# An antibody Fv against a bacterial DUF5615 domain-containing protein

Target sequence: MSNDNDLFIRLYLDEDVHGDLGKALRQQGYDVLTVNEAQKNGLSDLQQLEFATEQNRAIFTFNTVDFIELHLQYLTQSRSHSGILVSQQIPIKEAIRRLLLLLNRMTAEEIQGQLYWLPFS

Starting Fv, with heavy chain (HC) and light chain (LC) each numbered sequentially: VH: QVQLVESGGGVVQPGRSLRLSCAASGFTLSGGASHWVRQAPGKGLEWVAVMIGRRGSTDYVDSVKGRFTISRDNSKNTLYLQMNRLRAEDTAVYYCAREGFREEGVTGPNGLTNLEVWGQGTTVTVSS VL: DIQMTQSPSSLSASVGDRVTITCRASQGIFYFLGWYQQKPGKAPKRLIYAAKILDSGVPSRFSGSGSGTEFTLTISSVQPEDFVTYYCLQTLSYPYTFGGGTKVEIK

Folding the sequences together gives this model.
């Protein structure tokens, strides 16, 4: 029963992501959960990734270096996650634009176990 | 068996054109990113161009912009490099290369998997 | 464009020596770096991707380390077949850029 919502990416927004980003994505019809809404404030990056994976959600974060390192750890351990989207710190309108481009092109199945650094524009 | 085979190299005069081909087997080119890399005689490697994903977004090194065009024929599973207004400095072995395989789902311009699969190259010589 | 400065451009070693090759990026590239080996007359072969992950079938004497701007390829005990040329490649952004190469020669 692993393929509910396999067509559309479901998101988990890391603690450092401004709440307005989540609101904008929901207005476009995406299923979004924030760390604050999940009551998961203060967890380590590994714990956040594990929780996102339990929820079948890709995590979006500005904590690029730490999440690249987690992804590499998963690769060497033959572990899988539900997707990692990383970005440098950029204005919220630009972050929304880049996320929507990816979300419109990719399915949840296609992002499974993958890390994407959002394009520099 | 995954393989890339380049062809179409030759000796041409400056100002002329050539089209290189890269035939892929064992995987489908339309997913992922496919690249051209060149190496002048006795010199290092230089990245030339990329075609990315099903939409076929492209990018080029500055020295070839406006002269070279990367394209793809999905029905023939073949990547092309159209090289116009050739110059002596374009003399090189041209390699076709592929970023990581589809199973990991790598797409877009930022690949941690780098250039995994390479062809054996085709030689272009531009001389009068 | 991101410049990759590879050093040394050449080195001499004896079989069994430890060999170290360095690449520096002109800006941070996180782990978006690969290491390649090229034998004369042949296409490059990937050794390492993501700065530190050894490609399948590559001998364990090869290792990669570093992140950000400084990266190292190490051959712990060089073998006769390792006296060839090595390149680094950054893949954070286009244009992808190679280091200038390091030719490893037998002493």
């Amino acid at each position: 029963m692993s393929n509910d919502n396999d067509l559309f990416i479901r998101l988990y927004l890391d603690e450092d992501v401004h709440g307005d980003l989540g609101k904008a994505l929901r207005q476009q019809g995406y299923d979004v959960l924030t760390v604050n809404e999940a009551q998961k404030n203060g967890l380590s990056d590994l714990q956040q990734l594990e929780f996102a994976t339990e929820q079948n959600r890709a995590i979006f974060t500005f904590n690029t270096v730490d999440f690249i390192e987690l992804h590499l750890q998963y690769l060497t351990q033959s572990r899988s996650h539900s997707g990692i989207l990383v970005s440098q710190q950029i204005p919220i309108k630009e972050a929304i634009r880049r996320l929507l481009l990816l979300l419109n092109r990719m399915t949840a199945e296609e992002i499974q176990g993958q890390l994407y650094w959002l394009p520099f524009s | 068996q995954v393989q890339l085979v380049e062809s179409g190299g030759g000796v041409v005069q400056p100002g002329r054109s050539l089209r290189l081909s890269c035939a892929a087997s064992g995987f489908t080119l339309s997913g992922g990113a496919s690249h051209w890399v060149r190496q002048a005689p006795g010199k290092g490697l230089e990245w030339v161009a990329v075609m990315i994903g099903r939409r076929g977004s492209t990018d080029y090194v500055d020295s070839v912009k406006g002269r070279f065009t990367i394209s793809r024929d999905n029905s023939k599973n073949t990547l092309y490099l159209q090289m116009n207004r050739l110059r002596a400095e374009d003399t090189a072995v041209y390699y076709c290369a592929r970023e990581g395989f589809r199973e990991e789902g790598v797409t877009g311009p930022n690949g941690l998997t780098n250039l995994e699969v390479w062809g054996q190259g085709t030689t272009v010589t531009v001389s009068s | 464009d991101i410049q990759m400065t590879q050093s040394p451009s050449s080195l001499s070693a004896s079989v069994g020596d430890r060999v170290t090759i360095t690449c520096r990026a002109s800006q941070g590239i996180f782990y978006f770096l690969g290491w390649y080996q090229q034998k004369p007359g042949k296409a490059p072969k990937r050794l390492i991707y993501a700065a530190k992950i050894l490609d399948s079938g590559v001998p364990s004497r090869f290792s990669g380390s570093g992140s950000g701007t400084e990266f190292t390829l190490t051959i712990s005990s060089v073998q006769p077949e390792d006296f060839v040329t090595y390149y680094c490649l950054q893949t954070l952004s286009y244009p992808y850029t190679f280091g200038g190469g390091t030719k490893v020669e037998i002493k």

Every structure and outcome here is computed rather than measured, so each statement about binding is a prediction drawn from a modelled interface.

## The light-chain loops and their heavy-chain neighbours

The first trial pairs HC Gly105→Arg in CDR-H3 with LC Tyr31→Glu in CDR-L1, and the modelled interface holds level. LC Tyr31 lies against the target's helical Ile68, Glu69 and Leu72 and hydrogen-bonds to Glu69. Glutamate loses that bond and only grazes Ile68 and Leu72, while the arginine brushes target Glu109 and Gln112. The pose shifts, which may mask the loss. The starting design remains the parent sequence.

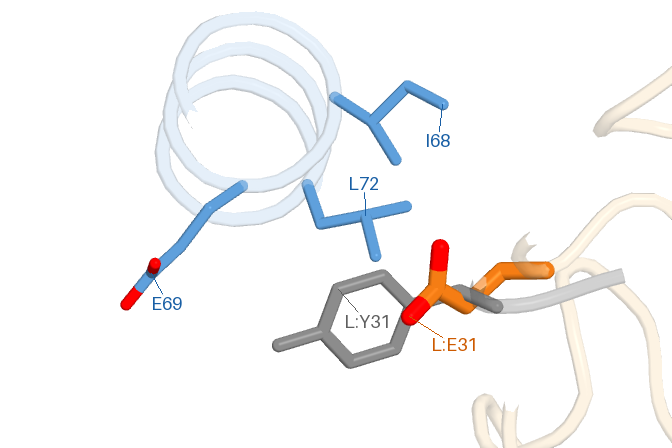
LC Tyr31→Glu beside target Ile68, Glu69 and Leu72, with the old side chain gray, the new one orange and target residues blue. Throughout, dashed lines are the polar contacts of just the one model drawn; the text follows the consensus of the predictions, so the two can differ.

With HC Leu112→Met, LC Phe30→Asn, LC Ala50→Phe and LC Ile53→Leu, the modelled interface deteriorates sharply. In the parent sequence, HC Leu112 meets target Leu115, and LC Phe30 covers target Thr64, Val65 and Ile68. From CDR-L2, LC Ile53 rests on target Leu72 and Leu75, and LC Ala50 skims Leu72. The variant cannot be placed reliably, so lost hydrophobic cover and crowding are only guesses.

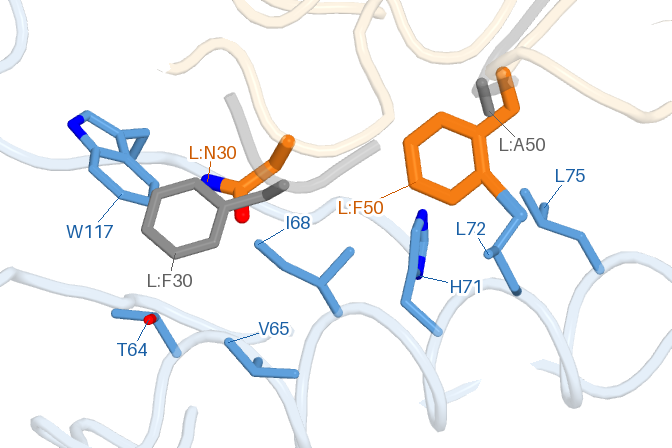
LC Phe30→Asn and LC Ala50→Phe near target Thr64, Val65, Ile68, Leu72 and Leu75.

Next come HC Arg55→Phe, HC Val106→Ile, HC Thr107→Phe and LC Phe30→Ser, and the modelled interface again deteriorates greatly. HC Arg55 in CDR-H2 originally leans on target Arg105, HC Val106 grazes target Gln114, and HC Thr107 has no lasting partner. No dependable pose emerges. Removing the LC Phe30 ring is a suspect, but added CDR-H3 bulk could also be responsible.

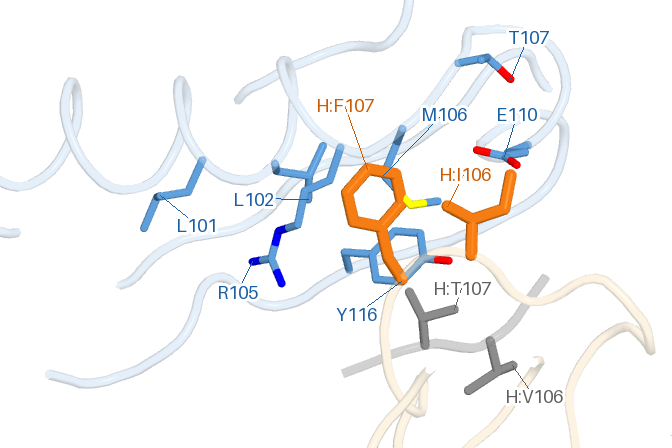
HC Thr107→Phe and HC Val106→Ile, overlaid on the parent pose near target Arg105, Met106, Glu110 and Tyr116.

## CDR-H2, CDR-H3 and the surrounding contacts

HC Glu103→Lys alone leaves the modelled interface about where it was. Neither side chain holds a steady contact from this CDR-H3 position. The pose moves, letting HC Arg54 form a salt bridge with target Glu109 and HC Asn110 settle against target Gln114, but with no net benefit. The swap is not kept.

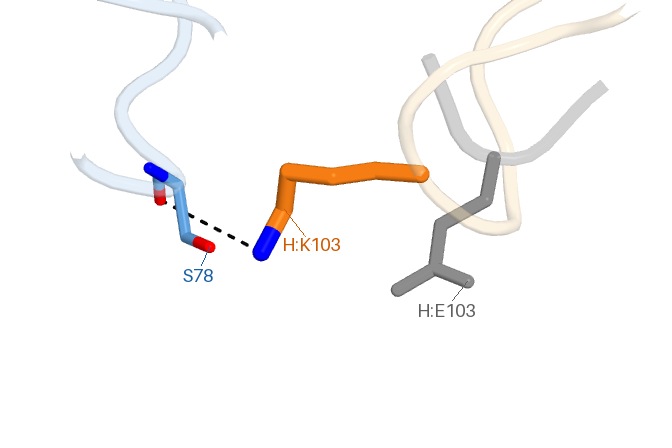
HC Glu103→Lys near target Ser78, with the old binder overlaid on the new pose.

Combining HC Arg55→Asn with HC Glu104→Phe also makes little difference to the modelled interface. Asparagine keeps only a faint contact with target Arg105, and phenylalanine gives up the glutamate's slight touch on target Gln114. Neither original contact seems important at this stage, and the parent sequence stands.

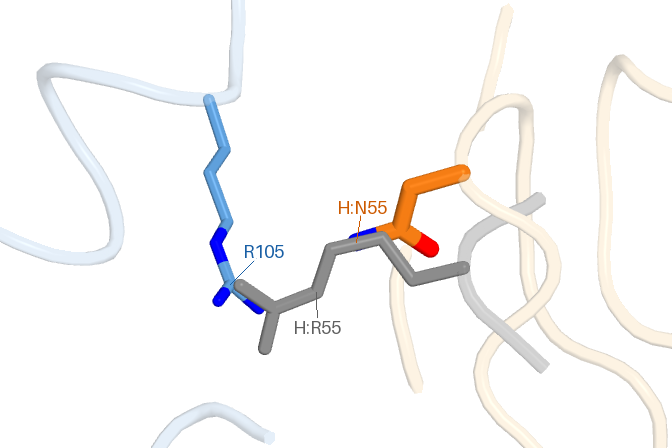
HC Arg55→Asn beside target Arg105.

The modelled interface deteriorates severely under HC Thr107→Ser and LC Leu92→Arg, and the complex has no trustworthy pose. HC Thr107 has no steady contact to lose, whereas LC Leu92 in CDR-L3 sits against Trp117 on a target strand. Placing a charge at that hydrophobic contact is the likelier cause, though neither swap is tested alone.

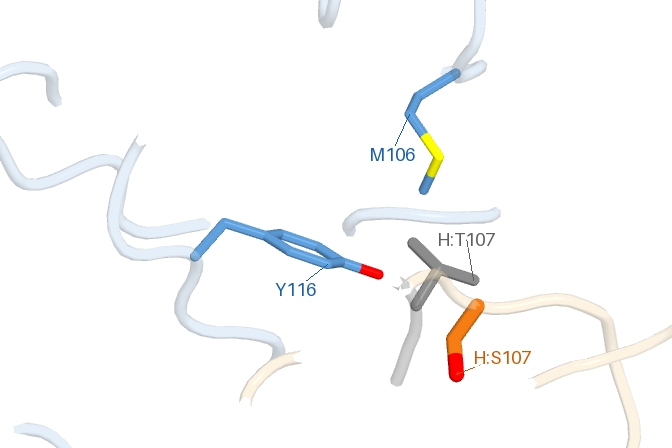
HC Thr107→Ser overlaid on the parent pose near target Met106 and Tyr116.

HC Arg102→Asn, Glu103→Lys, Thr107→Gly and Pro109→Met together rewrite much of CDR-H3, and the modelled interface improves. None of the old residues has a steady partner. Now HC Asn102 hydrogen-bonds to the target Gln112 backbone, and HC Lys103 bonds to the target Ser78 backbone while lying against Ser78 and Ser80. HC Met109 nestles against target Glu110 and Tyr116, and HC Gly107 skims target Gln114.

Unchanged neighbours join in, with HC Glu104 bonding to target Ser80 and HC Asn110 to the target Leu115 backbone. Since the lysine alone brought no gain, the loop probably reseats as a unit. All four swaps enter the parent sequence.

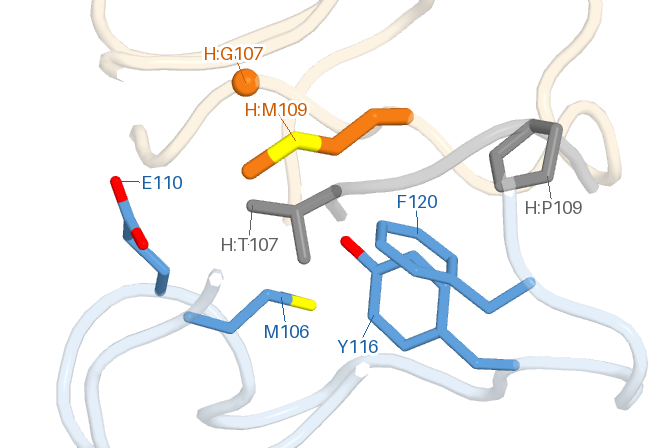
HC Pro109→Met and HC Thr107→Gly near target Met106, Glu110, Tyr116 and Phe120, with the old binder overlaid on the new pose.

Adding HC Arg55→Gly and the framework swap LC Tyr49→Phe improves the modelled interface further. Glycine abandons target Arg105, phenylalanine lightly touches target Leu75 where tyrosine had no steady contact, and HC Met109 slips off target Glu110. These contacts explain little. Separating two positive charges might help, although the earlier trial containing HC Arg55→Asn showed no gain. Both swaps are carried forward.

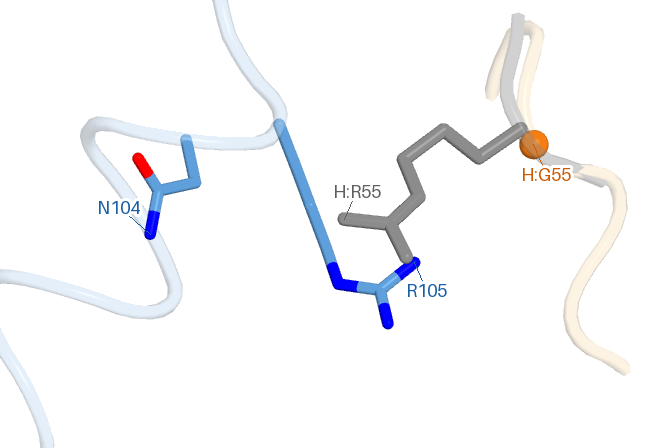
HC Arg55→Gly near target Asn104 and Arg105.

## CDR-H3 and the target strand

On its own, HC Asn110→Gly improves the modelled interface. The asparagine hydrogen-bonds to target Gln114 and the Leu115 backbone and presses against Leu115 and Tyr116, whereas glycine merely grazes Tyr116. In exchange, the HC Gly107 backbone bonds to target Gln114, and HC Met109 reaches target Met106 and Glu110. A small, flexible residue apparently lets its neighbours fit better, so a side chain with good contacts can still be a hindrance. The glycine joins the parent sequence.

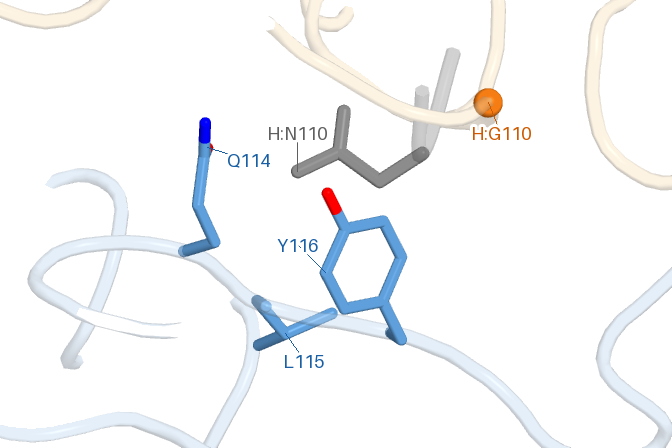
HC Asn110→Gly beside target Gln114, Leu115 and Tyr116.

HC Val106→Ser, another single swap, makes the modelled interface deteriorate steeply. By now the valine fits against target Glu110 and Gln114, with its backbone bonded to Gln114. Serine only brushes target Gln112. HC Arg54 trades its salt bridge with target Glu110 for other contacts there, and target Phe120 loses HC Met109 while gaining HC Ile52. The branched, nonpolar valine probably helps seat the loop, and it stays.

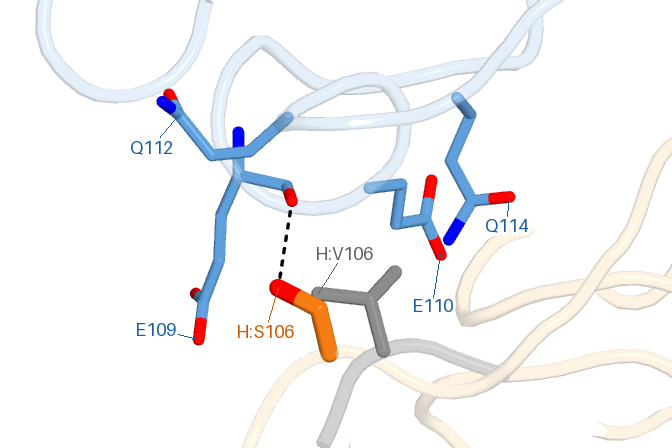
HC Val106→Ser among target Glu109, Glu110, Gln112 and Gln114.

A large deterioration of the modelled interface follows HC Glu104→Ser with LC Phe49→Leu. The shorter serine loses the hydrogen bond to target Ser80, and leucine no longer reaches target Leu75. HC Lys103 also leaves target Arg79 and HC Val106 releases target Gln114, and new CDR-H2 contacts do not compensate. HC Glu104 was replaceable earlier but may matter now that it has a partner, although the LC swap could share the blame.

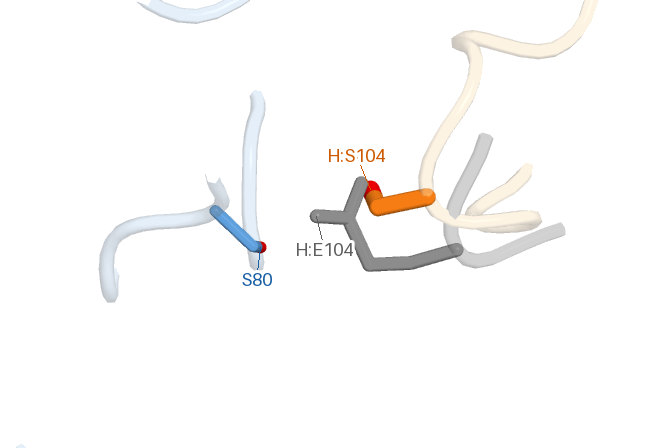
HC Glu104→Ser near target Ser80, with the old binder overlaid on the new pose.

When HC Lys103→Leu, HC Val106→Lys, HC Met109→Pro and LC Phe30→Tyr arrive together, the modelled interface deteriorates markedly. The tyrosine keeps the phenylalanine's contacts, which now include target Trp117, so the trouble probably lies in CDR-H3. There, leucine loses target Ser78 and Arg79, and lysine only skims target Glu109 and Gln114. Proline cannot fill methionine's place among target Met106, Glu110, Tyr116 and Phe120, and the backbone bond to Tyr116 disappears. The parent sequence is retained.

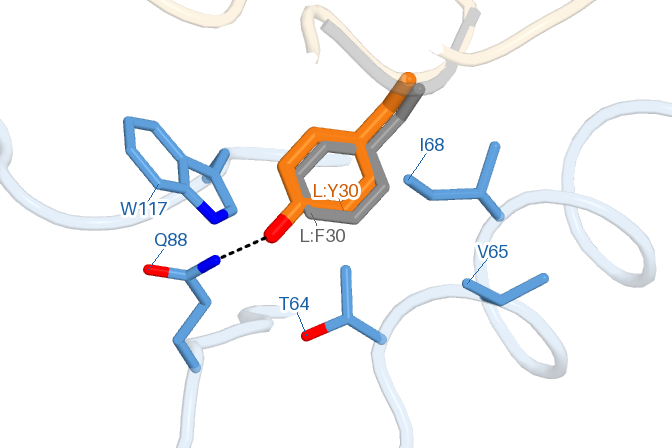
LC Phe30→Tyr beside target Thr64, Val65, Ile68, Gln88 and Trp117.

HC Lys103→Arg with HC Gly110→Pro likewise brings a heavy deterioration of the modelled interface. Arginine keeps the charge but leaves target Ser78 and Arg79, just brushing Ser80 and Gln112. Proline grazes target Tyr116 as glycine does, yet restricts the backbone. HC Asn102, Glu104 and Val106 all lose hydrogen bonds, suggesting that one or both swaps displace the loop. Neither is kept.

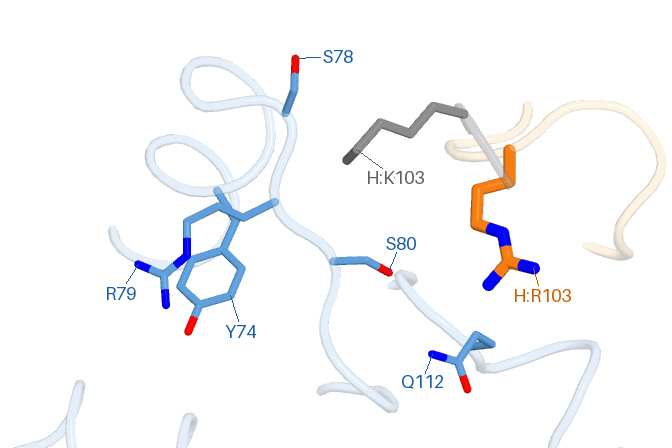
HC Lys103→Arg near target Tyr74, Ser78, Arg79, Ser80 and Gln112.

## The target strand and the helix facing CDR-L1

For HC Gly108→Val, HC Met109→Arg, LC Phe30→Ser and LC Ala50→Met, the modelled interface deteriorates drastically, leaving no credible pose. Valine adds bulk where glycine skims target Gln114 and Tyr116, and methionine does so where alanine skims target Leu72. Arginine brings charge to HC Met109's largely hydrophobic site, and serine removes the ring covering target Val65 and Ile68. Any of these could be responsible.

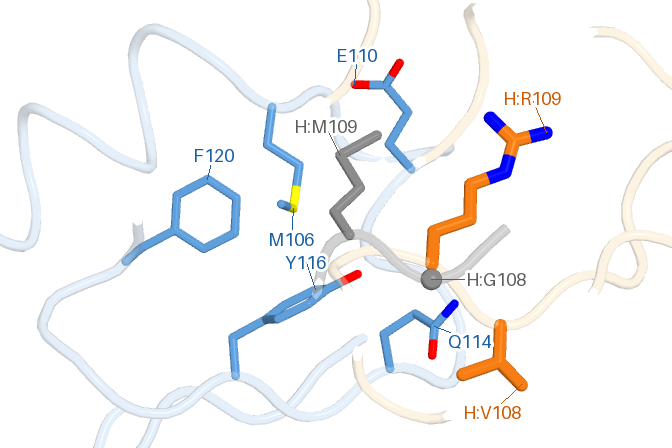
HC Met109→Arg and HC Gly108→Val, overlaid on the parent pose near target Met106, Glu110, Gln114, Tyr116 and Phe120.

LC Tyr31→Phe removes just a hydroxyl, and the modelled interface deteriorates greatly. The ring still meets target Ile68, Glu69 and Leu72, but the hydrogen bond to Glu69 is gone. HC Val106 and Gly107 lose contacts with target Gln114, while HC Leu112 gains target His71 and LC Ala50 closes on target Leu72. The hydroxyl may hold this particular pose in register, since losing the tyrosine was tolerated in the first trial, with a different CDR-H3 and a shifted pose.

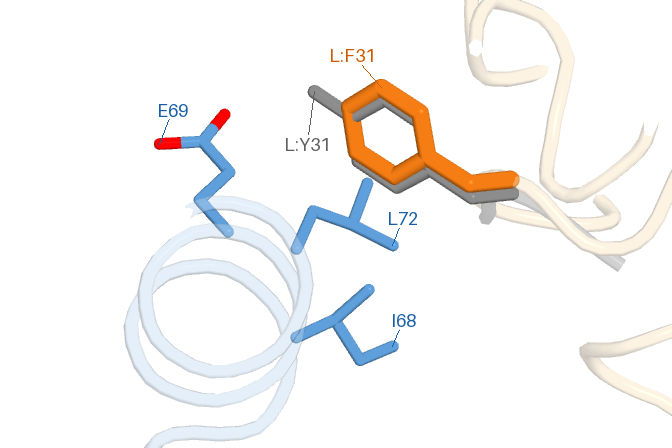
LC Tyr31→Phe beside target Ile68, Glu69 and Leu72.

## The whole interface

The best design is the parent sequence established by HC Asn110→Gly. It also carries HC Arg55→Gly, Arg102→Asn, Glu103→Lys, Thr107→Gly and Pro109→Met, plus LC Tyr49→Phe. Its modelled interface is confidently predicted and greatly improved over the start.

Final sequence: VH: QVQLVESGGGVVQPGRSLRLSCAASGFTLSGGASHWVRQAPGKGLEWVAVMIGRGGSTDYVDSVKGRFTISRDNSKNTLYLQMNRLRAEDTAVYYCAREGFNKEGVGGMGGLTNLEVWGQGTTVTVSS VL: DIQMTQSPSSLSASVGDRVTITCRASQGIFYFLGWYQQKPGKAPKRLIFAAKILDSGVPSRFSGSGSGTEFTLTISSVQPEDFVTYYCLQTLSYPYTFGGGTKVEIK

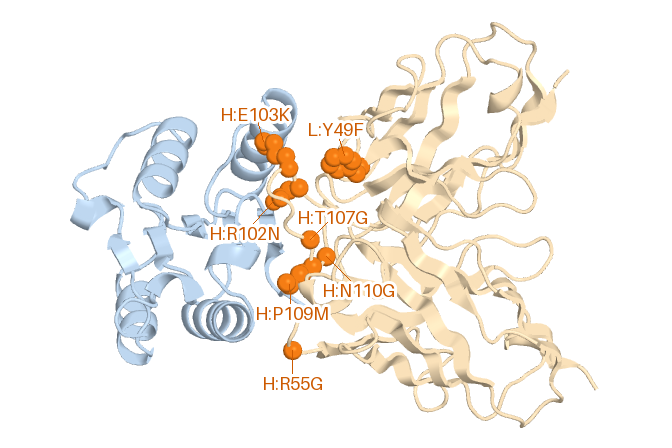
The final complex, with the target pale blue, the binder pale orange and side chains that differ from the start as orange spheres.

The predictions favor aromatic and hydrophobic LC side chains over the target's Thr64–Leu75 helix and Trp117. These are Phe30, Phe32, Ile53 and Leu92, along with Tyr31, whose hydroxyl bonds to target Glu69.

On the HC, they favor nonpolar Val106 and Met109 against target Glu110, Gln114, Tyr116 and their surroundings, with backbone hydrogen bonds to the strand and room left by glycines at HC 107, 108 and 110. HC Leu112 covers target Leu115. Polar HC Asn102, Lys103 and Glu104 engage the target loops at Gln112 and Ser78–Ser80, and HC Arg54 pairs with target Glu110.

The single swaps argue most clearly against serine at HC 106, asparagine at HC 110 and removing the LC Tyr31 hydroxyl. Less certainly, the combined swaps argue against small polar residues at LC 30, charge at LC 92 or HC 109, replacing HC Lys103 or Glu104, and crowding or stiffening CDR-H3.